A minibinder against a mycothiol-dependent maleylpyruvate isomerase domain protein

The starting design was a helical minibinder of 79 residues, with its first helix laid against the target, a mycothiol-dependent maleylpyruvate isomerase metal-binding domain-containing protein from Pseudonocardiaceae. All structures and changes in binding were computed, not measured.

Target sequence: MAGMDKQTLMERAAAGAHAVVRNVKPDMYDRPTPCADWDVRTLANHLTHWSAVVSERTARKLPVPADGSEAEGTDYAAEADWPEFFAERLDRAVGAWGAPGAWEGESVMASDPRPADFIGKMLYGELVLHGWDLAKATGQDFDIDPDLAKAALADAEEIAVMAREWAAFGAEVRVPDDASTVDRLLAVTGRDPNWRP

Starting design: SGSYVFLYHAILIFDSLEEAVDAGEISRKEYDDFKKFMRDEISSLSAEGSIAKKKKVLAKVKEEYGGTVFYDIVKRVFQ

Computed backbone of the complex, before any changes:
């Protein structure tokens, strides 16, 4: 039996992240998050930039814009309509990943071409993990689809040694041998399932 | 506190440097020395936000490796 296809995983990751973002309020922006040095504003801007804005262009396999319109550092959260902007741009990105050929061949997310499926898996991984980070920081529940959690865990395990080497993941957190797939995913990526602000 | 995006940039840098080793533009020892330098710099900045970390790493690479292929590649990837 084949696993869930990558586009369905992207759609579910996006739906989970959207459900959290729509309830983030500006008075929460200065709260700490599980991402050590990031407050909610910083995390919101990171997720919006890569997983919504850059993601759409990457799925379409278009070159990095020469006009600087994708320059990192935009404060999307400063706009009163940021949650609606995120939702609109994320919906466009998910639609673009659903187009024929989006997951095949190569694309340029930054500077150099890489396999499109590698980039897409990274981006839905960002939606899952940072969706959880935002939920914890803002006091929301976050339900990760079980098939998505399984796929994200497999992806994370494949790169975990390298990710820790480059400080992309924190040190692995200890969990019981019978921990859920979600708790194992959090642990592998250096996240404490019981993290509190 | 993981973010896949910074790992992605590290992969781009070191894949490009591997090509430079294969082309004889740098030695394996120079590659290994630079990798250690980068890991040490990134570890000392682990609490920094992604944009600040990139800026500080790029500045340090410019200071220690300015005028080299190492600096050119990091600058290009971190843009």
């Amino acid at each position: 039996m084949a696993g869930m296809d990558k586009q369905t995983l992207m759609e579910r990751a996006a739906a989970g992240a959207h459900a959290v973002v729509r309830n983030v309020k500006p008075d929460m922006y200065d709260r700490p998050t599980p991402c050590a040095d990031w407050d909610v504003r910083t995390l919101a801007n990171h997720l919006t930039h890569w997983s919504a804005v850059v993601s759409e262009r990457t799925a379409r396999k278009l070159p990095v814009p020469a006009d600087g319109s994708e320059a990192e550092g935009t404060d999307y959260a400063a706009e009163a309509d940021w949650p609606e902007f995120f939702a609109e741009r994320l919906d466009r990105a998910v639609g673009a990943w659903g187009a024929p050929g989006a997951w095949e061949g190569e694309s340029v997310m930054a500077s150099d071409p890489r396999p499109a499926d590698f980039i897409g898996k990274m981006l839905y991984g960002e939606l899952v993990l940072h969706g959880w980070d935002l939920a914890k920081a803002t006091g929301q529940d976050f339900d990760i689809d079980p098939d998505l959690a399984k796929a994200a865990l497999a992806d994370a395990e494949e790169i975990a040694v390298m990710a820790r080497e480059w400080a992309a993941f924190g040190a692995e957190v200890r969990v019981p041998d019978d921990a859920s797939t979600v708790d194992r995913l959090l642990a592998v990526t250096g996240r404490d399932p019981n993290w509190r602000p | 506190s993981g973010s896949y995006v910074f790992l992605y940039h590290a992969i781009l840098i070191f894949d490009s440097l591997e090509e430079a080793v294969d082309a004889g533009e740098i030695s394996r020892k120079e590659y290994d020395d630079f990798k250690k330098f980068m890991r040490d710099e990134i570890s000392s900045l682990s609490a920094e936000g992604s944009i600040a970390k990139k800026k500080k790493v790029l500045a340090k690479v410019k200071e220690e490796y300015g005028g080299t292929v190492f600096y050119d590649i990091v600058k290009r990837v971190f843009q």

On binder helix 1, Y4, V5, L7, Y8, I11 and L12 met a largely hydrophobic target surface that included W50, F118, M122 and M162. Helices 1 and 2 together surrounded the target's W166. Around the edges, binder D15, K35, K54 and R76 formed salt bridges with target R114, E165, E72 and D112, respectively.

In the first round, D15N/M38S lowered predicted binding. The neutral N15 could not keep the salt bridge to target R114, while S38 stayed against target W166 and added a hydrogen bond to it. Binder L7 also lost its contact with that tryptophan. Either the missing charge or the smaller hydrophobic surface could have been responsible, and the starting design remained the current lead.

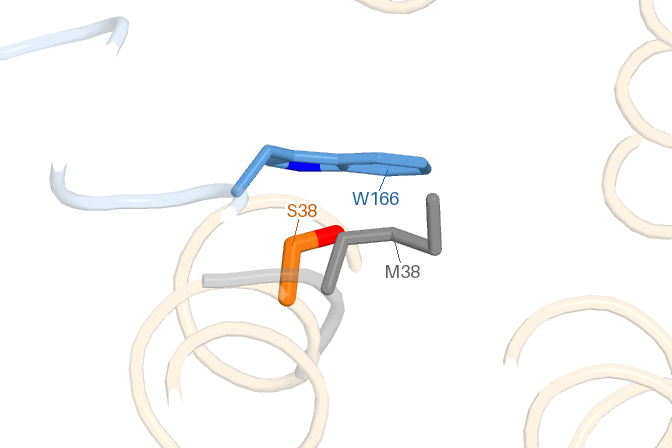
M38S beside target W166, with the old binder laid onto the new pose, the old side chain in gray, the new one in orange and the target in blue. These views use one predicted model apiece and draw its polar contacts as dashes; the text follows the consensus of the predictions, so the two can differ.

Swapped into the current lead, A47I/K54T did not appreciably alter modelled binding and was not kept. The isoleucine made fuller contact with target D37, whereas the threonine gave up the salt bridge to target E72. That bridge may have been dispensable, or the two effects may have cancelled.

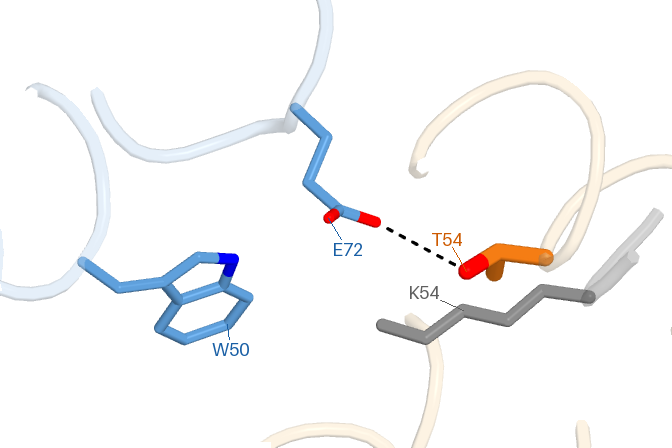
K54T with target W50 and E72.

Bearing V5N/A47K, the binder was predicted to bind far less strongly. V5 had nestled against target H46, W50 and E126, but asparagine retained only W50, and binder H9 lost its own contact with that ring. K47, like the alanine before it, only grazed target D37, so I suspect the polar replacement at position 5 did most of the harm.

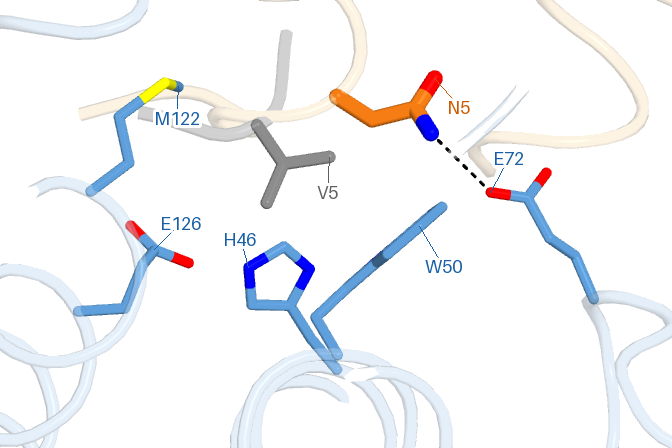
V5N among target H46, W50, M122 and E126.

Applied to the current lead, S3V/L12R strongly disfavored computed binding. S3 had hydrogen-bonded to target H46, and L12 had rested on target A110 and R114. The variant could not be placed reliably, so its contacts offered no explanation. Losing the serine hydroxyl and bringing a positive charge near target R114 were both plausible causes.

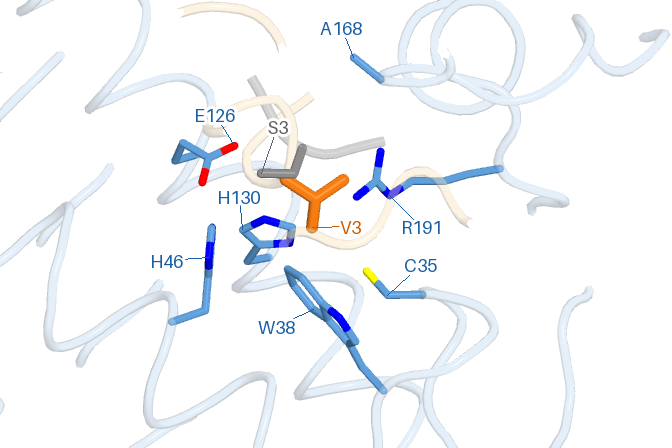
S3V near target W38, H46, E126 and H130, with the variant laid onto the earlier design's pose.

The prediction for L7E/S16T was that it weakened binding severely. L7 had lain among target M162, A163 and W166, and the glutamate left all of them for target A168. T16 also lost the serine's hydrogen bond to target D112. A carboxylate is costly to bury among hydrophobic groups, which makes L7E the likelier cause, though it was not tried alone.

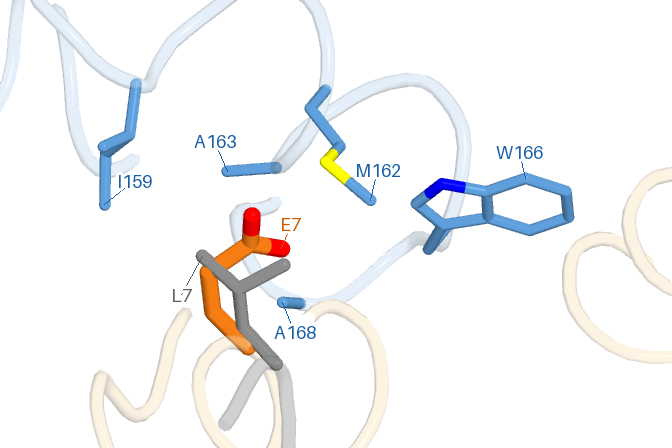
L7E with target M162, A163, W166 and A168.

In the next round, Y4L/K35R raised predicted binding, and this variant became the current lead. Leucine kept the tyrosine's contacts with target M122, G125, E126 and F169, along with the backbone hydrogen bond to E126, but no longer reached L129 or I159. Arginine, like lysine, paired with target E165 and leaned on W166. No new contact explained the gain. Perhaps leucine fitted more easily, or the flat guanidinium suited its neighbors better.

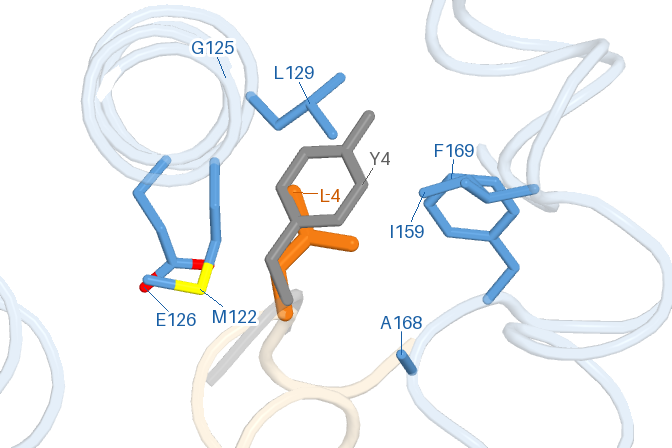
Y4L among target M122, G125, E126, L129, I159 and F169.

Introduced into this new lead, G49P left modelled binding about the same and was set aside. Proline restricts a backbone far more than glycine does, but either residue in this binder loop only skimmed target W38 and T42.

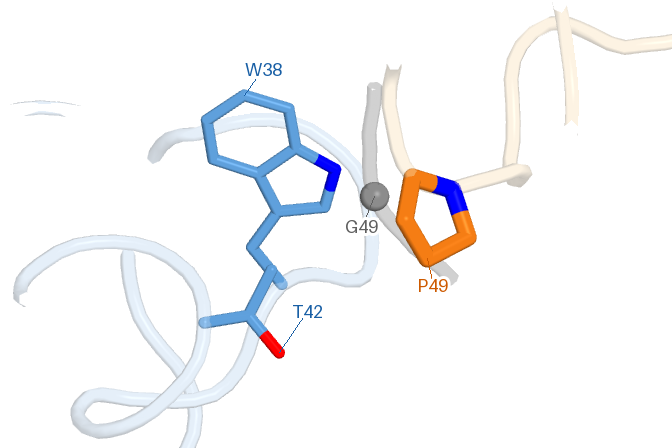
G49P beside target W38 and T42.

With G2T, the binder was expected to bind with essentially unchanged strength, so glycine stayed. G2 had made a main-chain hydrogen bond to target A168, while threonine bonded to the backbone of both A167 and A168 and sat against A167. Extra hydrogen bonds often just replace those made to water, which may be why these brought no benefit.

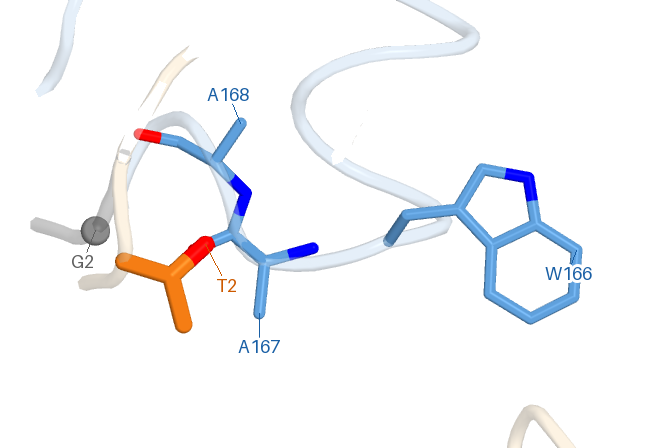
G2T with target W166, A167 and A168.

Made in the current lead, F14H/M38Q heavily disfavored predicted binding. F14 had helped cover target W166, but histidine contacted target M162 instead, and binder L7 also came away from the tryptophan. Q38 remained against it and gained a hydrogen bond to the backbone of target E165. As in the first round, a more polar setting for W166 accompanied a loss, suggesting that the ring needs hydrophobic cover, though neither replacement was isolated.

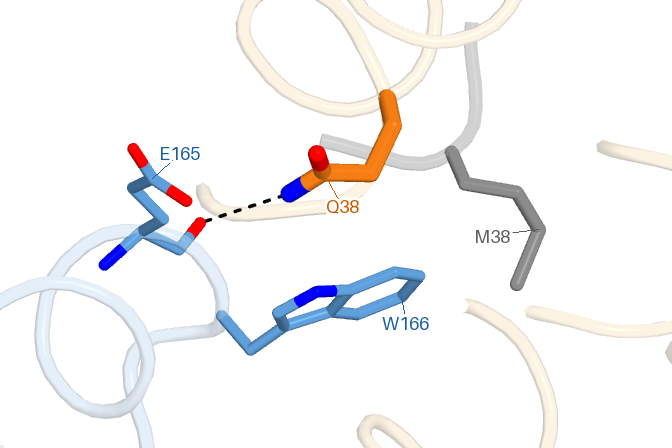
M38Q beside target E165 and W166.

By the prediction, S3Y weakened binding. In the current lead, the serine hydrogen-bonded to target H46 and E126. Tyrosine exchanged those bonds for contact with target W38 and H46. Taken with the earlier variant containing S3V, this suggested that a small polar side chain suited the spot better than a bulkier one.

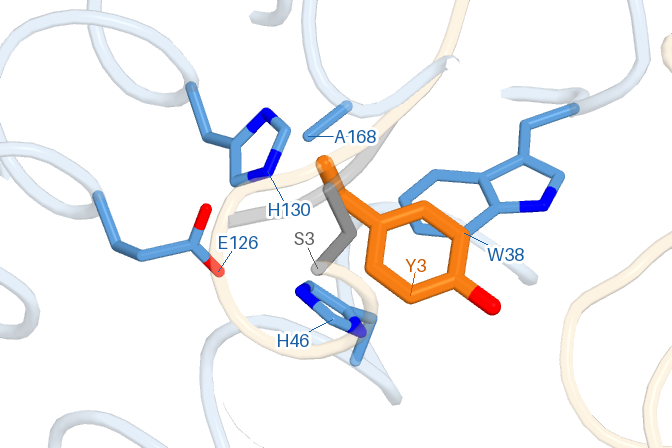
S3Y among target W38, H46, E126 and H130.

The pair L12W/R39K lowered computed binding sharply. Lysine preserved the arginine's contacts with target E165 and W166, including the salt bridge. Tryptophan, however, left target A110 for S111 and D112, hydrogen-bonding to D112 while binder S16 lost its bond there. Binder Y8 and H9 also lost touch with target I119 and W50, respectively. I read this as too much bulk at position 12 disturbing helix 1, which would fit the variant containing L12R too.

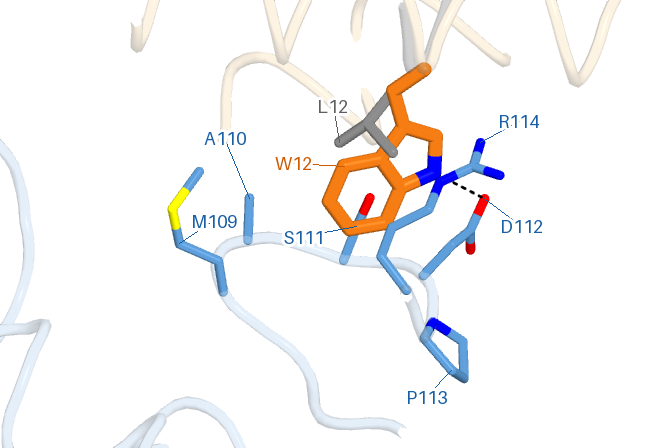
L12W with target A110, S111, D112 and R114.

Swapped into the current lead, A10M boosted predicted binding and was carried forward. Both alanine and methionine touched target W166, and no new partner appeared. Since this replacement came alone, the gain was its own, probably because the longer, flexible side chain covered the indole ring more fully.

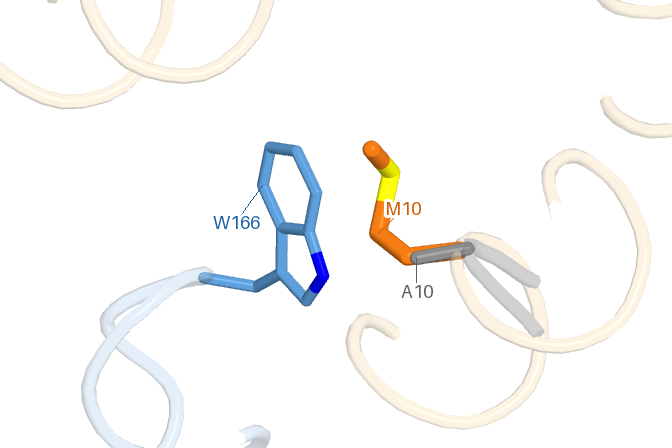
A10M beside target W166.

Bearing G49P/S50D as well, the binder was predicted to bind more strongly and became the current lead. D50 traded the serine's hydrogen bond to target E72 for contact with target W38, and proline now settled against target D37, W38 and T42. Binder A47 gained a main-chain hydrogen bond to target D37, although binder E48 brought a like charge close to that aspartate. G49P alone had been neutral in an earlier lead, so S50D, by itself or with the proline, seems to have reseated the loop.

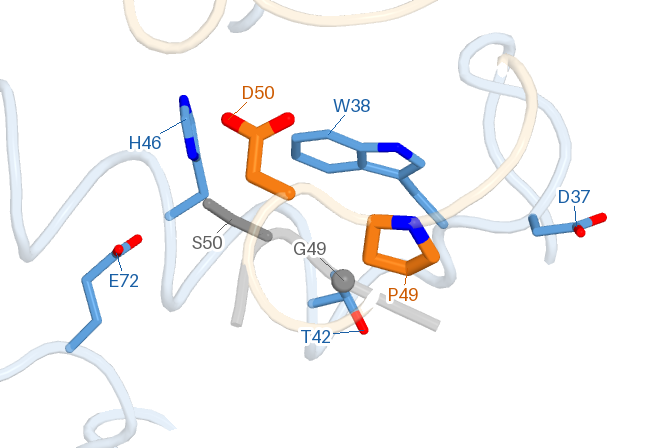
G49P/S50D with target D37, W38, T42 and E72.

Applied to that lead, Y8F was roughly neutral for modelled binding and was not adopted. Phenylalanine met the same target residues as tyrosine: M109, R114, F118, I119 and M122. The ring apparently did the work, with little help from the hydroxyl.

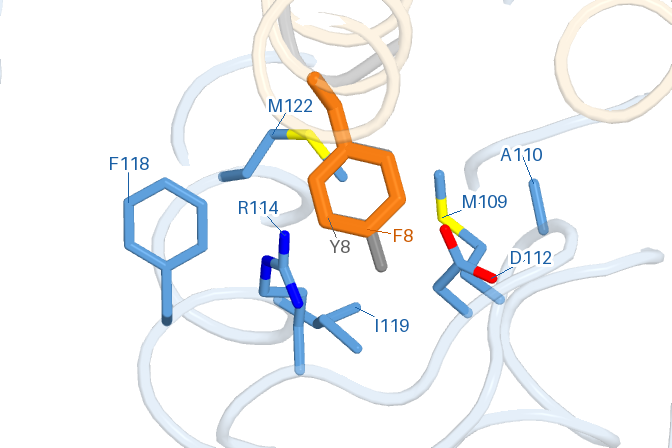
Y8F among target M109, R114, F118, I119 and M122.

The expectation for S1V/E48L was that binding stayed much the same, and the current lead stood. Valine reached target C35, G190 and R191, where serine had made only glancing contacts. Leucine removed the like charge near target D37 and kept the backbone hydrogen bond to target W38. Both looked helpful, and the contacts did not explain the lack of a gain.

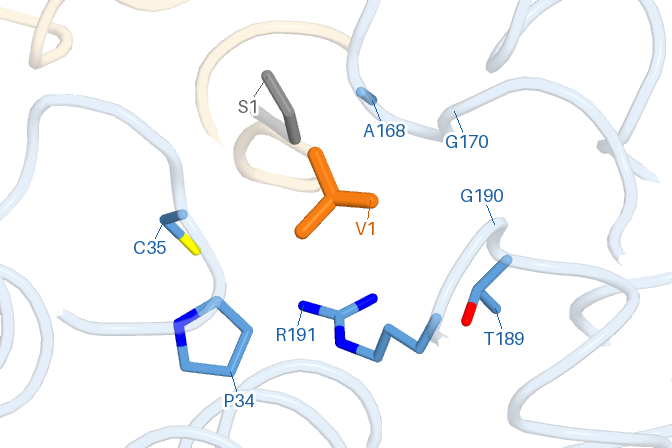
S1V near target C35, G190 and R191.

The best design overall carried Y4L/A10M/K35R/G49P/S50D. Its interface was confidently modelled, and its predicted binding was far better than that of the start.

Final design: SGSLVFLYHMILIFDSLEEAVDAGEISRKEYDDFRKFMRDEISSLSAEPDIAKKKKVLAKVKEEYGGTVFYDIVKRVFQ

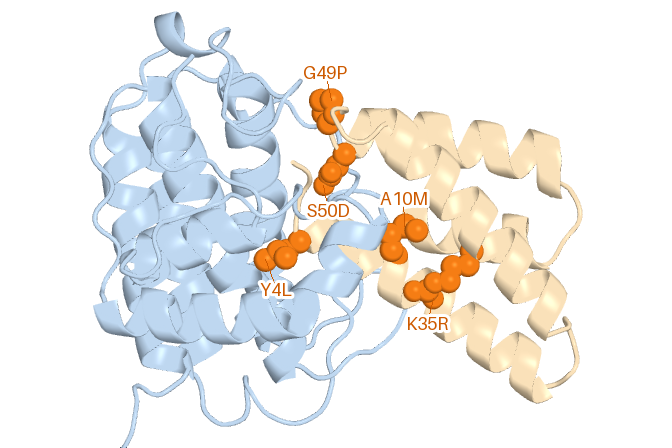
The final complex, with the target in pale blue, the binder in pale orange and the side chains that differ from the start as orange spheres.

Against this target, the predictions favor a hydrophobic face on binder helix 1: leucine at 4 against target M122 and F169, valine at 5 against H46 and W50, leucine at 7 and isoleucine at 11 against M162, tyrosine or phenylalanine at 8 against F118, and leucine at 12 against A110 and R114. They also favor enclosing target W166 with binder L7, M10, F14, M38 and I42, with the clearest evidence for M10. At the rim, the best design paired binder R35 and R39 with target E165 and binder D15 with target R114, and set binder P49 and D50 against target W38.

The predictions argue against bulk at binder positions 3 and 12, and against polar or charged replacements at 5, 7, 14 and 38, though all but position 3 were judged only from paired replacements. Extra contacts at binder positions 1 and 2 brought no evident predicted benefit.